Scientist: The target is Elongin-B from Protostomia, possibly just one domain of it: MDVFMMIRRKKTTIFTDAKETTPVYELKKMIEGILKVPPRDQRLYNKDNMLMDDDKTLQDCGITVVTAKAQCPAQLGLAVRENGDFESLELTPYSLPPDLPDVMKNQDTANGQDQLA

The starting binder is a nanobody: QVQLVESGGGLVQAGGSLRLSCAASRRTDSIYAMAWFRQAPGKEREFVAKIWLPGDYTTYGDSVKGRFTISRDKGKNTVYLQMDSLKPEDTAVYYCAATDNLIFPSRPEYWSYWGQGTQVTVSS

Computed backbone of the complex, before any changes:
């Protein structure tokens, strides 16, 4: 029932979960609480830079319990409007990921069962 | 360093109500989110509710949605859990948890600070 997401903007990374049926607008309300940017000034992108419409669910955007697991969360990009214009999707291109690799390495830890050879 | 102190647990009849409180001590950084989890004997710790403090964004576990309400005292690091329409299956130790980062999924292993827990017992 829960889908896991990494939402990235510049150096900011948010990691949390939601239901498949959560509307994109509701996710923007969460982001508003964190970044103090109203939903109308947010654009969310799934992989392949597909814009996620406010009235669609996460499931409608291809984010499902099968594809968006805690150890392999959906990767979402966030662009915000500043000074009248939306910024481009400029994710931190090669800065070290802040916490997620350590969290995934330390969490559930089942990944090693298939990999050890 | 964050210290969490729960209060308000006790014995209550089925169909009754109870209000839990969790006060967070001051720390070096601000707390961003607080949550309630519960653990019944022999079971894993279960997510109950969480609140993102800067914007009061709330979510609930499926088993309590519509019956429980998480809220906070604006200007203090205190959260409340109003529990209505209580059932015997709500019997558990209820734990307050907190995080000071942007990692706050509804699973216990992602939360950094924990209280000692308060017992809630719902009798028939």
């Amino acid at each position: 029932m829960d889908v896991f997401m990494m939402i990235r903007r510049k150096k900011t990374t948010i990691f949390t979960d939601a239901k498949e049926t959560t509307p994109v607008y509701e996710l923007k309300k969460m982001i508003e609480g964190i970044l103090k940017v109203p939903p109308r000034d947010q654009r969310l992108y799934n992989k392949d830079n597909m814009l996620m419409d406010d009235d669609k669910t996460l499931q409608d955007c291809g984010i499902t319990v099968v594809t968006a697991k805690a150890q392999c969360p959906a990767q979402l990009g966030l662009a915000v409007r500043e000074n009248g214009d939306f910024e481009s999707l400029e994710l931190t291109p090669y800065s070290l990921p802040p916490d997620l690799p350590d969290v995934m390495k330390n969490q559930d830890t089942a990944n090693g069962q298939d990999q050890l050879a | 360093q964050v210290q969490l102190v729960e209060s308000g647990g006790g014995l209550v009849q089925a169909g009754g109500s109870l209000r839990l409180s969790c006060a967070a001590s001051r720390r070096t950084d601000s707390i961003y989110a607080m949550a309630w989890f519960r653990q019944a004997p022999g079971k894993e710790r279960e997510f109950v509710a969480k609140i993102w403090l800067p914007g009061d964004y709330t979510t609930y576990g499926d088993s309590v949605k519509g019956r429980f309400t998480i809220s906070r005292d604006k200007g203090k690091n205190t959260v409340y859990l109003q529990m209505d329409s209580l059932k015997p299956e709500d019997t558990a130790v209820y734990y307050c948890a907190a995080t000071d980062n942007l990692i706050f999924p509804s699973r216990p292993e992602y939360w950094s600070y924990w209280g000692q827990g308060t017992q809630v017992t719902v009798s028939s």

Where does it sit?

Colleague: On the target's strand residues F4 and T12 to D17, with K19 nearby, and on a helix bearing E26, M30, G33 and I34. The nanobody's CDR3 lies along the strand, pairing backbones with target F15, while CDR2 reaches the helix. Numbering runs sequentially along each chain, with no antibody scheme. All structures and binding effects here are computed, not measured. Each design is built on and compared with the best so far, the reference.

Scientist: In CDR3, P105 rests against target F4, F15 and T16, and Y110 against F15. Would P105V with Y110F be a step backward?

Colleague: No, a large predicted step forward, and this becomes the reference. The binder repositions, with V105 against target F15, T16 and D17, and F110 against F15 and M104. Its Y57 gains target K29, though K50 and F104 lose some strand contacts. Valine may suit an extended backbone, and phenylalanine a greasy patch, but neither can be credited alone.

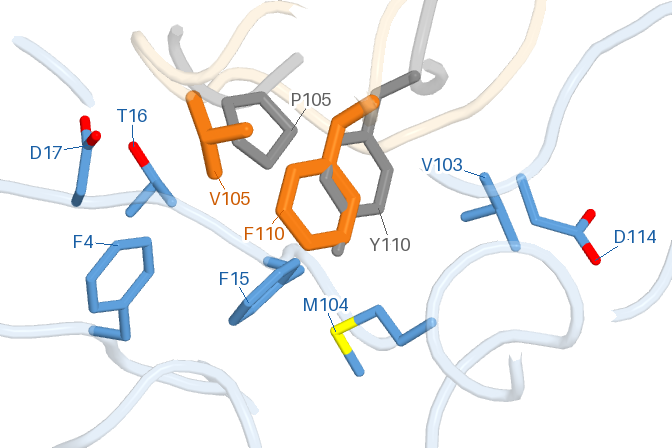
P105V and Y110F near target F4, F15, T16, D17 and M104, with old side chains gray, new ones orange and target residues blue. The close-ups each come from a single predicted structure, whose polar contacts are dashed; a bond that most other predictions lack is treated as absent in the text.

Scientist: G55 in CDR2 makes a backbone hydrogen bond with target G33, and I103 in CDR3 touches target F15 and P101. How would G55E with I103P change the interaction?

Colleague: It is predicted to weaken it greatly, and no reliable pose emerges. Glutamate may crowd the helix, or proline may distort the strand pairing.

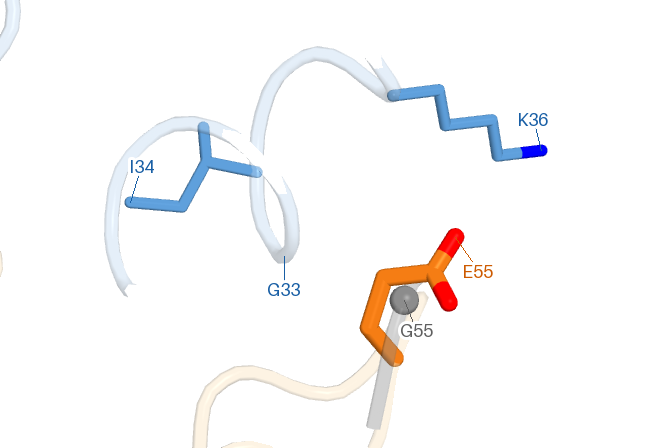
G55E beside target G33, I34 and K36.

Scientist: Binder F104 hydrogen-bonds through the backbone to target F15 and T16 and leans on M30. Is F104L predicted to improve on the reference?

Colleague: No, it is a large step backward. The hydrogen bonds survive, but the binder shifts and leucine touches target I34 instead of M30. The aromatic ring probably fills the space between strand and helix better.

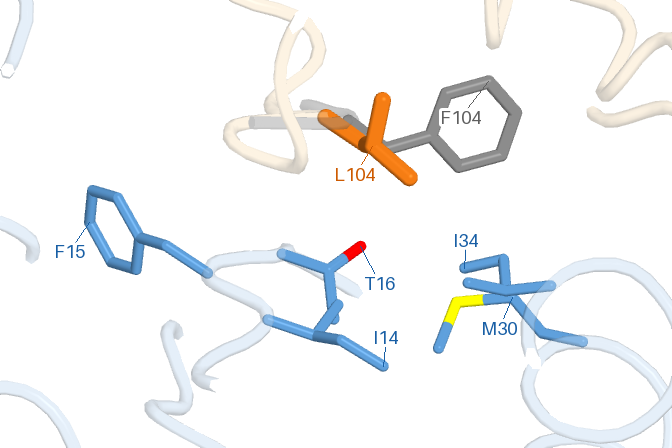
F104L among target I14, F15, T16, M30 and I34.

Scientist: Binder L102 pairs its backbone with target F15, and F110 contacts target F15 and M104. Would L102D with F110W be a setback?

Colleague: Yes, predicted binding worsens sharply. The binder moves, yet both positions keep their partners, so the contacts don't explain it. A charge beside a nonpolar surface or an oversized ring could be responsible.

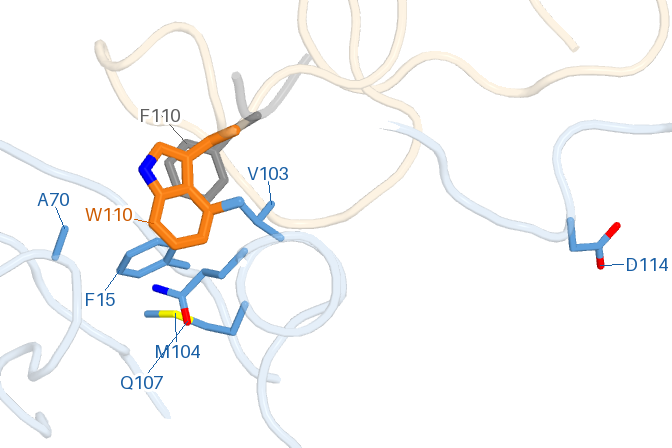
F110W near target F15, A70, V103 and M104.

Scientist: Binder V105 sits against target F15, T16 and D17. What would V105N do to the interaction?

Colleague: It would weaken it a great deal in the prediction. Asparagine touches target F4, T16 and D17 but leaves F15. As the sizes are similar, valine's nonpolar, branched shape is probably what matters.

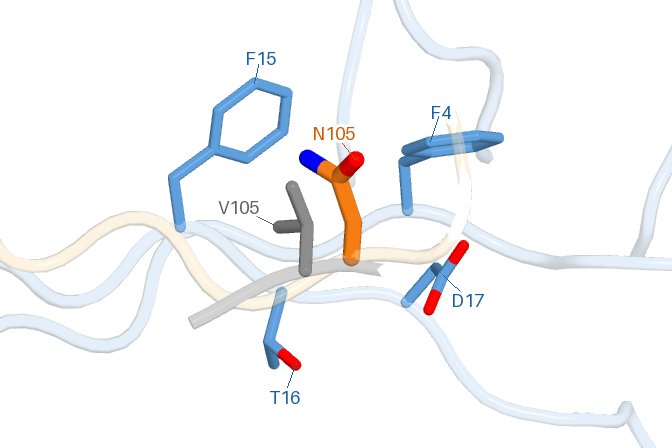
V105N beside target F4, F15, T16 and D17.

Scientist: Y57 in CDR2 lies against target K29 and M30, and S106 in CDR3 hydrogen-bonds to target D17. Is Y57M with S106R expected to be an improvement?

Colleague: No, a big step backward. The binder resettles, and M57 keeps only M30. R106 forms salt bridges with target D2 and D17, but also approaches the positive K19. That repulsion, or the loss of tyrosine's ring, may outweigh the new pairings.

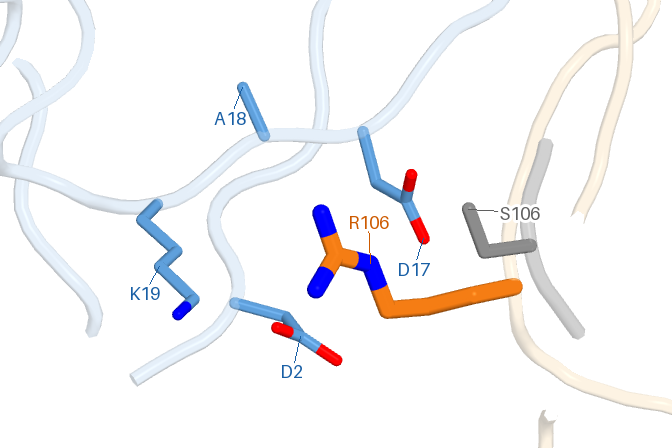
S106R near target D2, D17 and K19.

Scientist: Take the same Y57, on target K29 and M30, and L102, backbone-paired with target F15. Would Y57F with L102N be a step backward?

Colleague: Yes, modelled binding worsens. F57 loses K29. N102 keeps the pairing, touches target I14 and adds a hydrogen bond to the backbone of T13. That bond apparently can't offset losing the tyrosine hydroxyl, leucine's greasy bulk, or both.

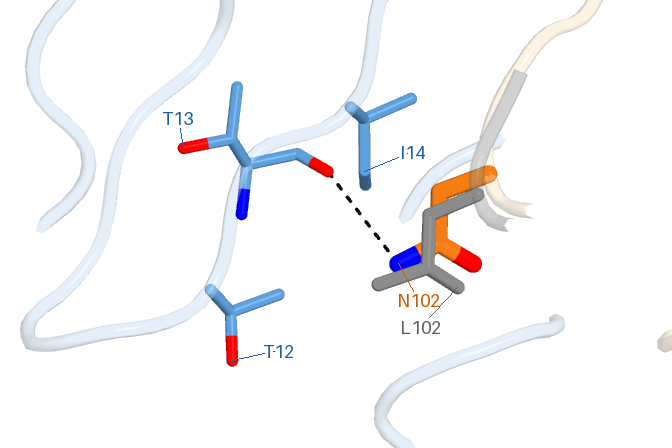
L102N beside target T12, T13 and I14.

Scientist: Binder G55 has its backbone bond to target G33, while E109 only grazes target V103. How would G55K with E109Q affect binding?

Colleague: It is expected to weaken it. In a shifted pose, K55 touches G33 and forms a salt bridge with target E32, but the backbone bond is gone. Q109 merely brushes target K105, A110 and N111. Losing glycine's close approach may be the cost, though the two effects can't be separated.

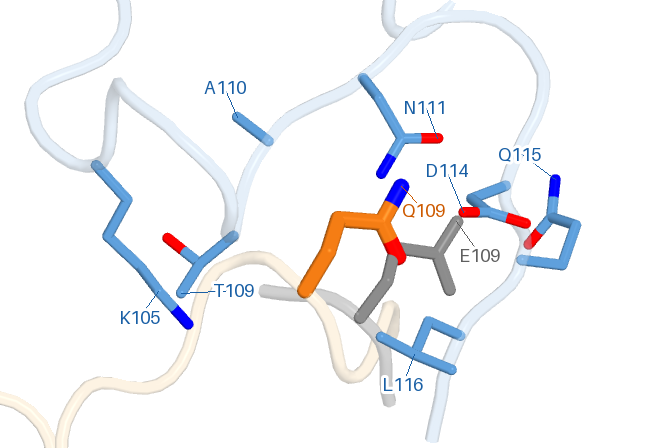
E109Q near target K105, A110 and N111.

Scientist: With binder Y57 on target K29 and M30, and S106 bonded to target D17, is Y57P with S106L predicted to beat the reference?

Colleague: No, it falls far behind, with no trustworthy placement on the target. Proline removes the aromatic ring and may distort CDR2, while leucine can't offer D17 a hydroxyl. Either could be enough.

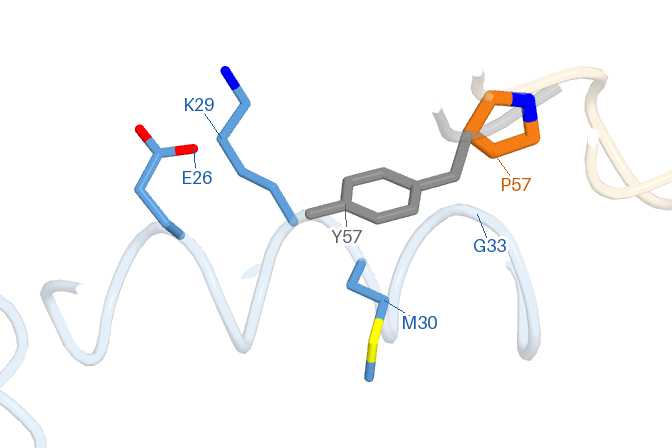
Y57P near target E26, K29, M30 and G33.

Scientist: T99 in CDR3 has no lasting contact with the target. Would T99N set the binder back?

Colleague: No, it is a predicted step forward and becomes the reference, joining V105 and F110. The binder's position changes, but N99 makes no stable contact either. Contacts don't explain the gain; an effect on the loop's shape is one possibility.

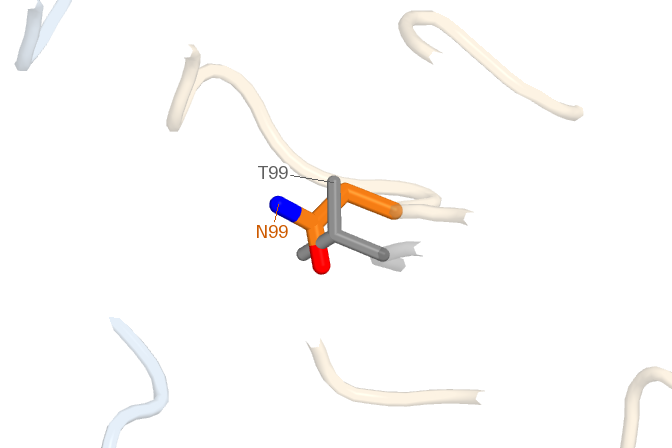
T99N, with no target residue close enough to be drawn.

Scientist: In this reference, L102 lies against target I14 and I34 as well as pairing with F15, and V105 touches target F4, F15, T16 and D17. How would L102G with V105P change things?

Colleague: They would greatly weaken the modelled interaction. G102 keeps only the backbone pairing, and P105 loses F4. Binder Y32 also lets go of target I34, and W52 of M30. Removing leucine plausibly leaves a gap that loosens the helix side, though proline may contribute.

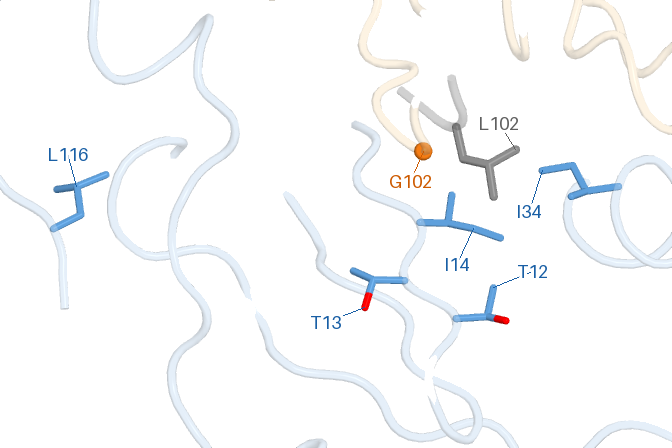
L102G near target T13, I14 and I34.

Scientist: Binder V105 covers target F4 and F15 to D17, and F110 touches target F15 and V103. Is restoring the starting residues, V105P with F110Y, a predicted improvement?

Colleague: No, a large step backward. Both keep their neighbours, but the binder moves: its Y32 and P54 lose target I34, and W52 loses its hydrogen bond to the backbone of M30. The valine and phenylalanine pair seems to help position the nanobody so that its other loops meet the helix.

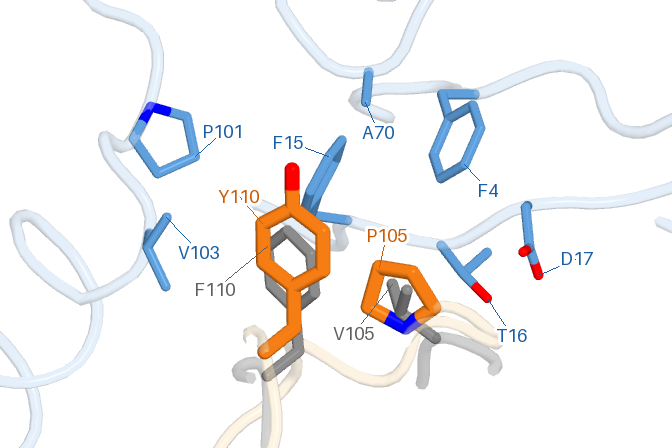
V105P and F110Y near target F4, F15, T16, D17 and V103.

Scientist: Binder L102 contacts target I14, I34 and the F15 backbone, and I103 rests on F15. Would L102Q with I103N be a step backward?

Colleague: Yes, predicted binding is much worse. The contacts persist in an altered pose, and binder N103 and F110 even gain target P101. Polar amides are probably poor partners for these nonpolar side chains, even when they reach them.

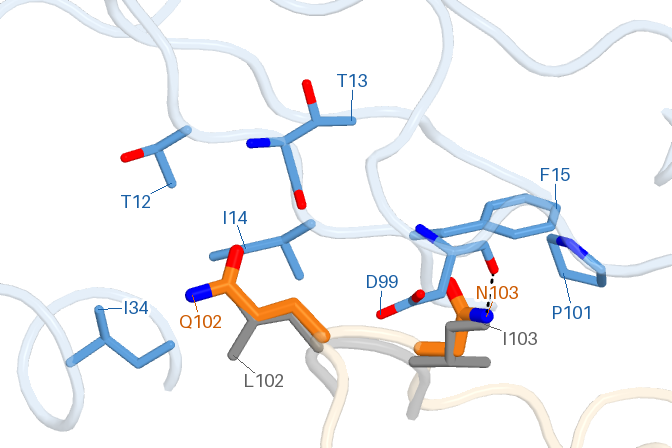
L102Q and I103N near target I14, F15, I34 and P101.

Scientist: L102 has those same contacts, while W111 in CDR3 has no consistent target partner. How would L102K with W111P change the interaction?

Colleague: It is predicted to weaken it severely, and the binder finds no dependable pose. Lysine would bring a charge to target I14 and I34, and proline might disrupt the loop's own structure. The cause remains open.

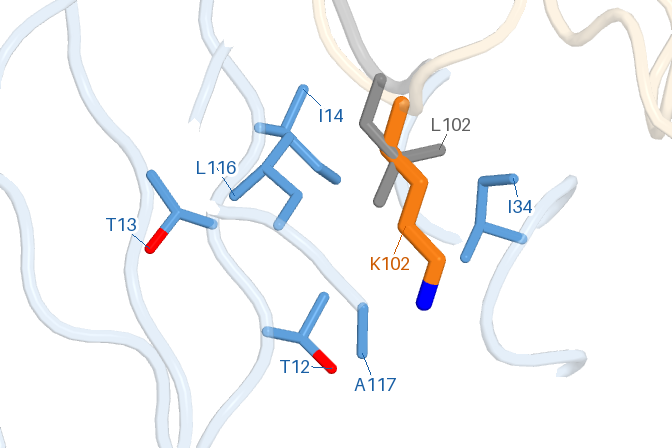
L102K, laid onto the earlier design's pose, near target T13, I14 and I34.

Scientist: What about L102V alone, replacing the leucine that meets target I14, I34 and F15? Is that expected to improve on the reference?

Colleague: No, it is a large step backward. Valine keeps the same partners, but the binder shifts. Being nonpolar seems insufficient here; leucine's extra reach probably lets it fit between the two isoleucines.

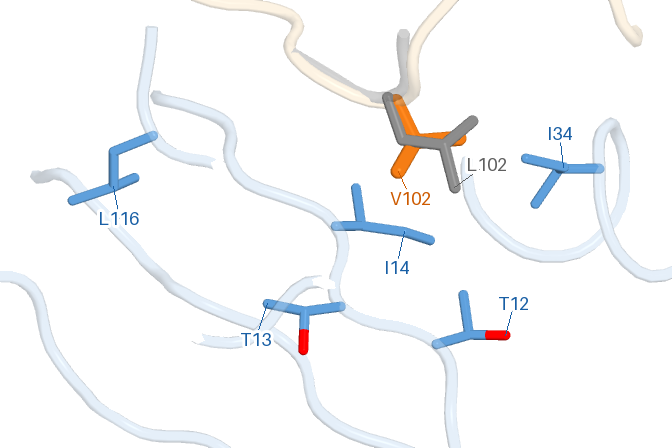
L102V near target T13, I14 and I34.

Scientist: R107 in CDR3 rests against target F4. Would R107L be a step backward?

Colleague: No, the prediction is more like standing still, so the reference keeps arginine. Leucine also touches F4, with some movement of the binder. That suggests the contact relies on the side chain's carbon portion more than its charge.

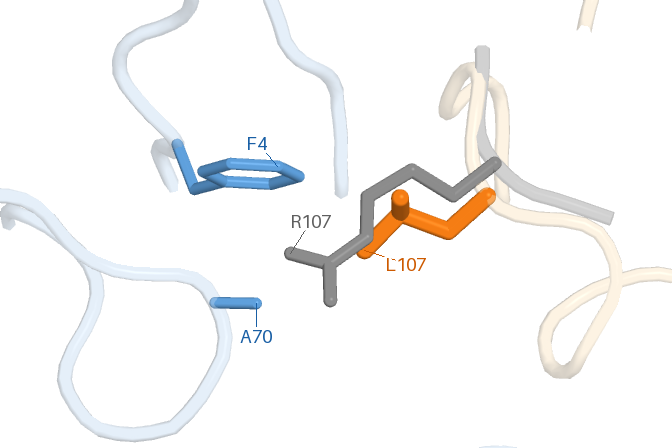
R107L beside target F4 and A70.

Scientist: Binder G55 only skims target G33 in this reference. How would G55S change the interaction?

Colleague: It would weaken it, by prediction. The binder shifts, and serine only brushes target K29, M30 and G33. Every design replacing this glycine fares worse, so the turn may need its flexibility or its lack of a side chain.

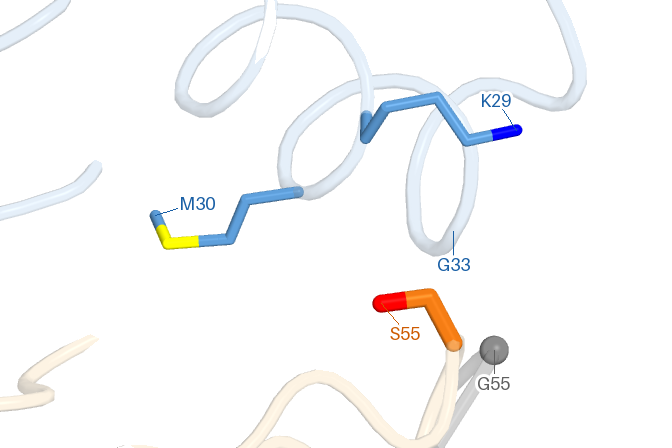
G55S near target K29, M30 and G33.

Scientist: Which design comes out best overall?

Colleague: The one carrying T99N, P105V and Y110F. It is predicted to bind far better than the start, and its modelled interface is confident.

Its sequence is: QVQLVESGGGLVQAGGSLRLSCAASRRTDSIYAMAWFRQAPGKEREFVAKIWLPGDYTTYGDSVKGRFTISRDKGKNTVYLQMDSLKPEDTAVYYCAANDNLIFVSRPEFWSYWGQGTQVTVSS

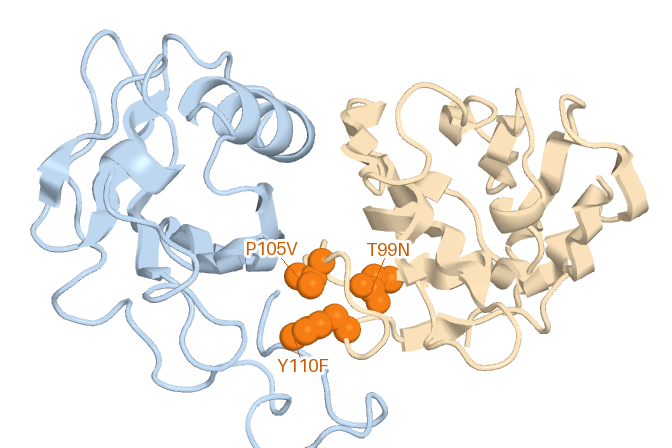
The whole final complex, with the target pale blue, the binder pale orange and side chains that differ from the start as orange spheres.

Scientist: So what does this target want from a binder?

Colleague: The predictions favor a CDR3 that pairs with the backbone of target F15 through positions 102 and 104 and covers the surrounding nonpolar surface. Single mutations support leucine at 102 against target I14 and I34, an aromatic ring at 104 against M30, and a nonpolar valine at 105 over F4 and F15. They also favor glycine at 55 and asparagine at 99, the latter for unclear reasons. Position 107 accepts arginine or leucine.

Evidence for binder I103 and F110 on target F15, S106 bonding to D17, and Y57 against E26 and M30 comes only from paired mutations. The binder's Y32, W52 and P54 also meet the helix, and K50 and D62 form salt bridges with target D17 and K19, but none of these is varied.

The predictions argue against shrinking the central nonpolar side chains, making them polar or charged, or adding prolines along the interface. They also warn against trusting a new salt bridge or hydrogen bond that comes at the expense of that close fit.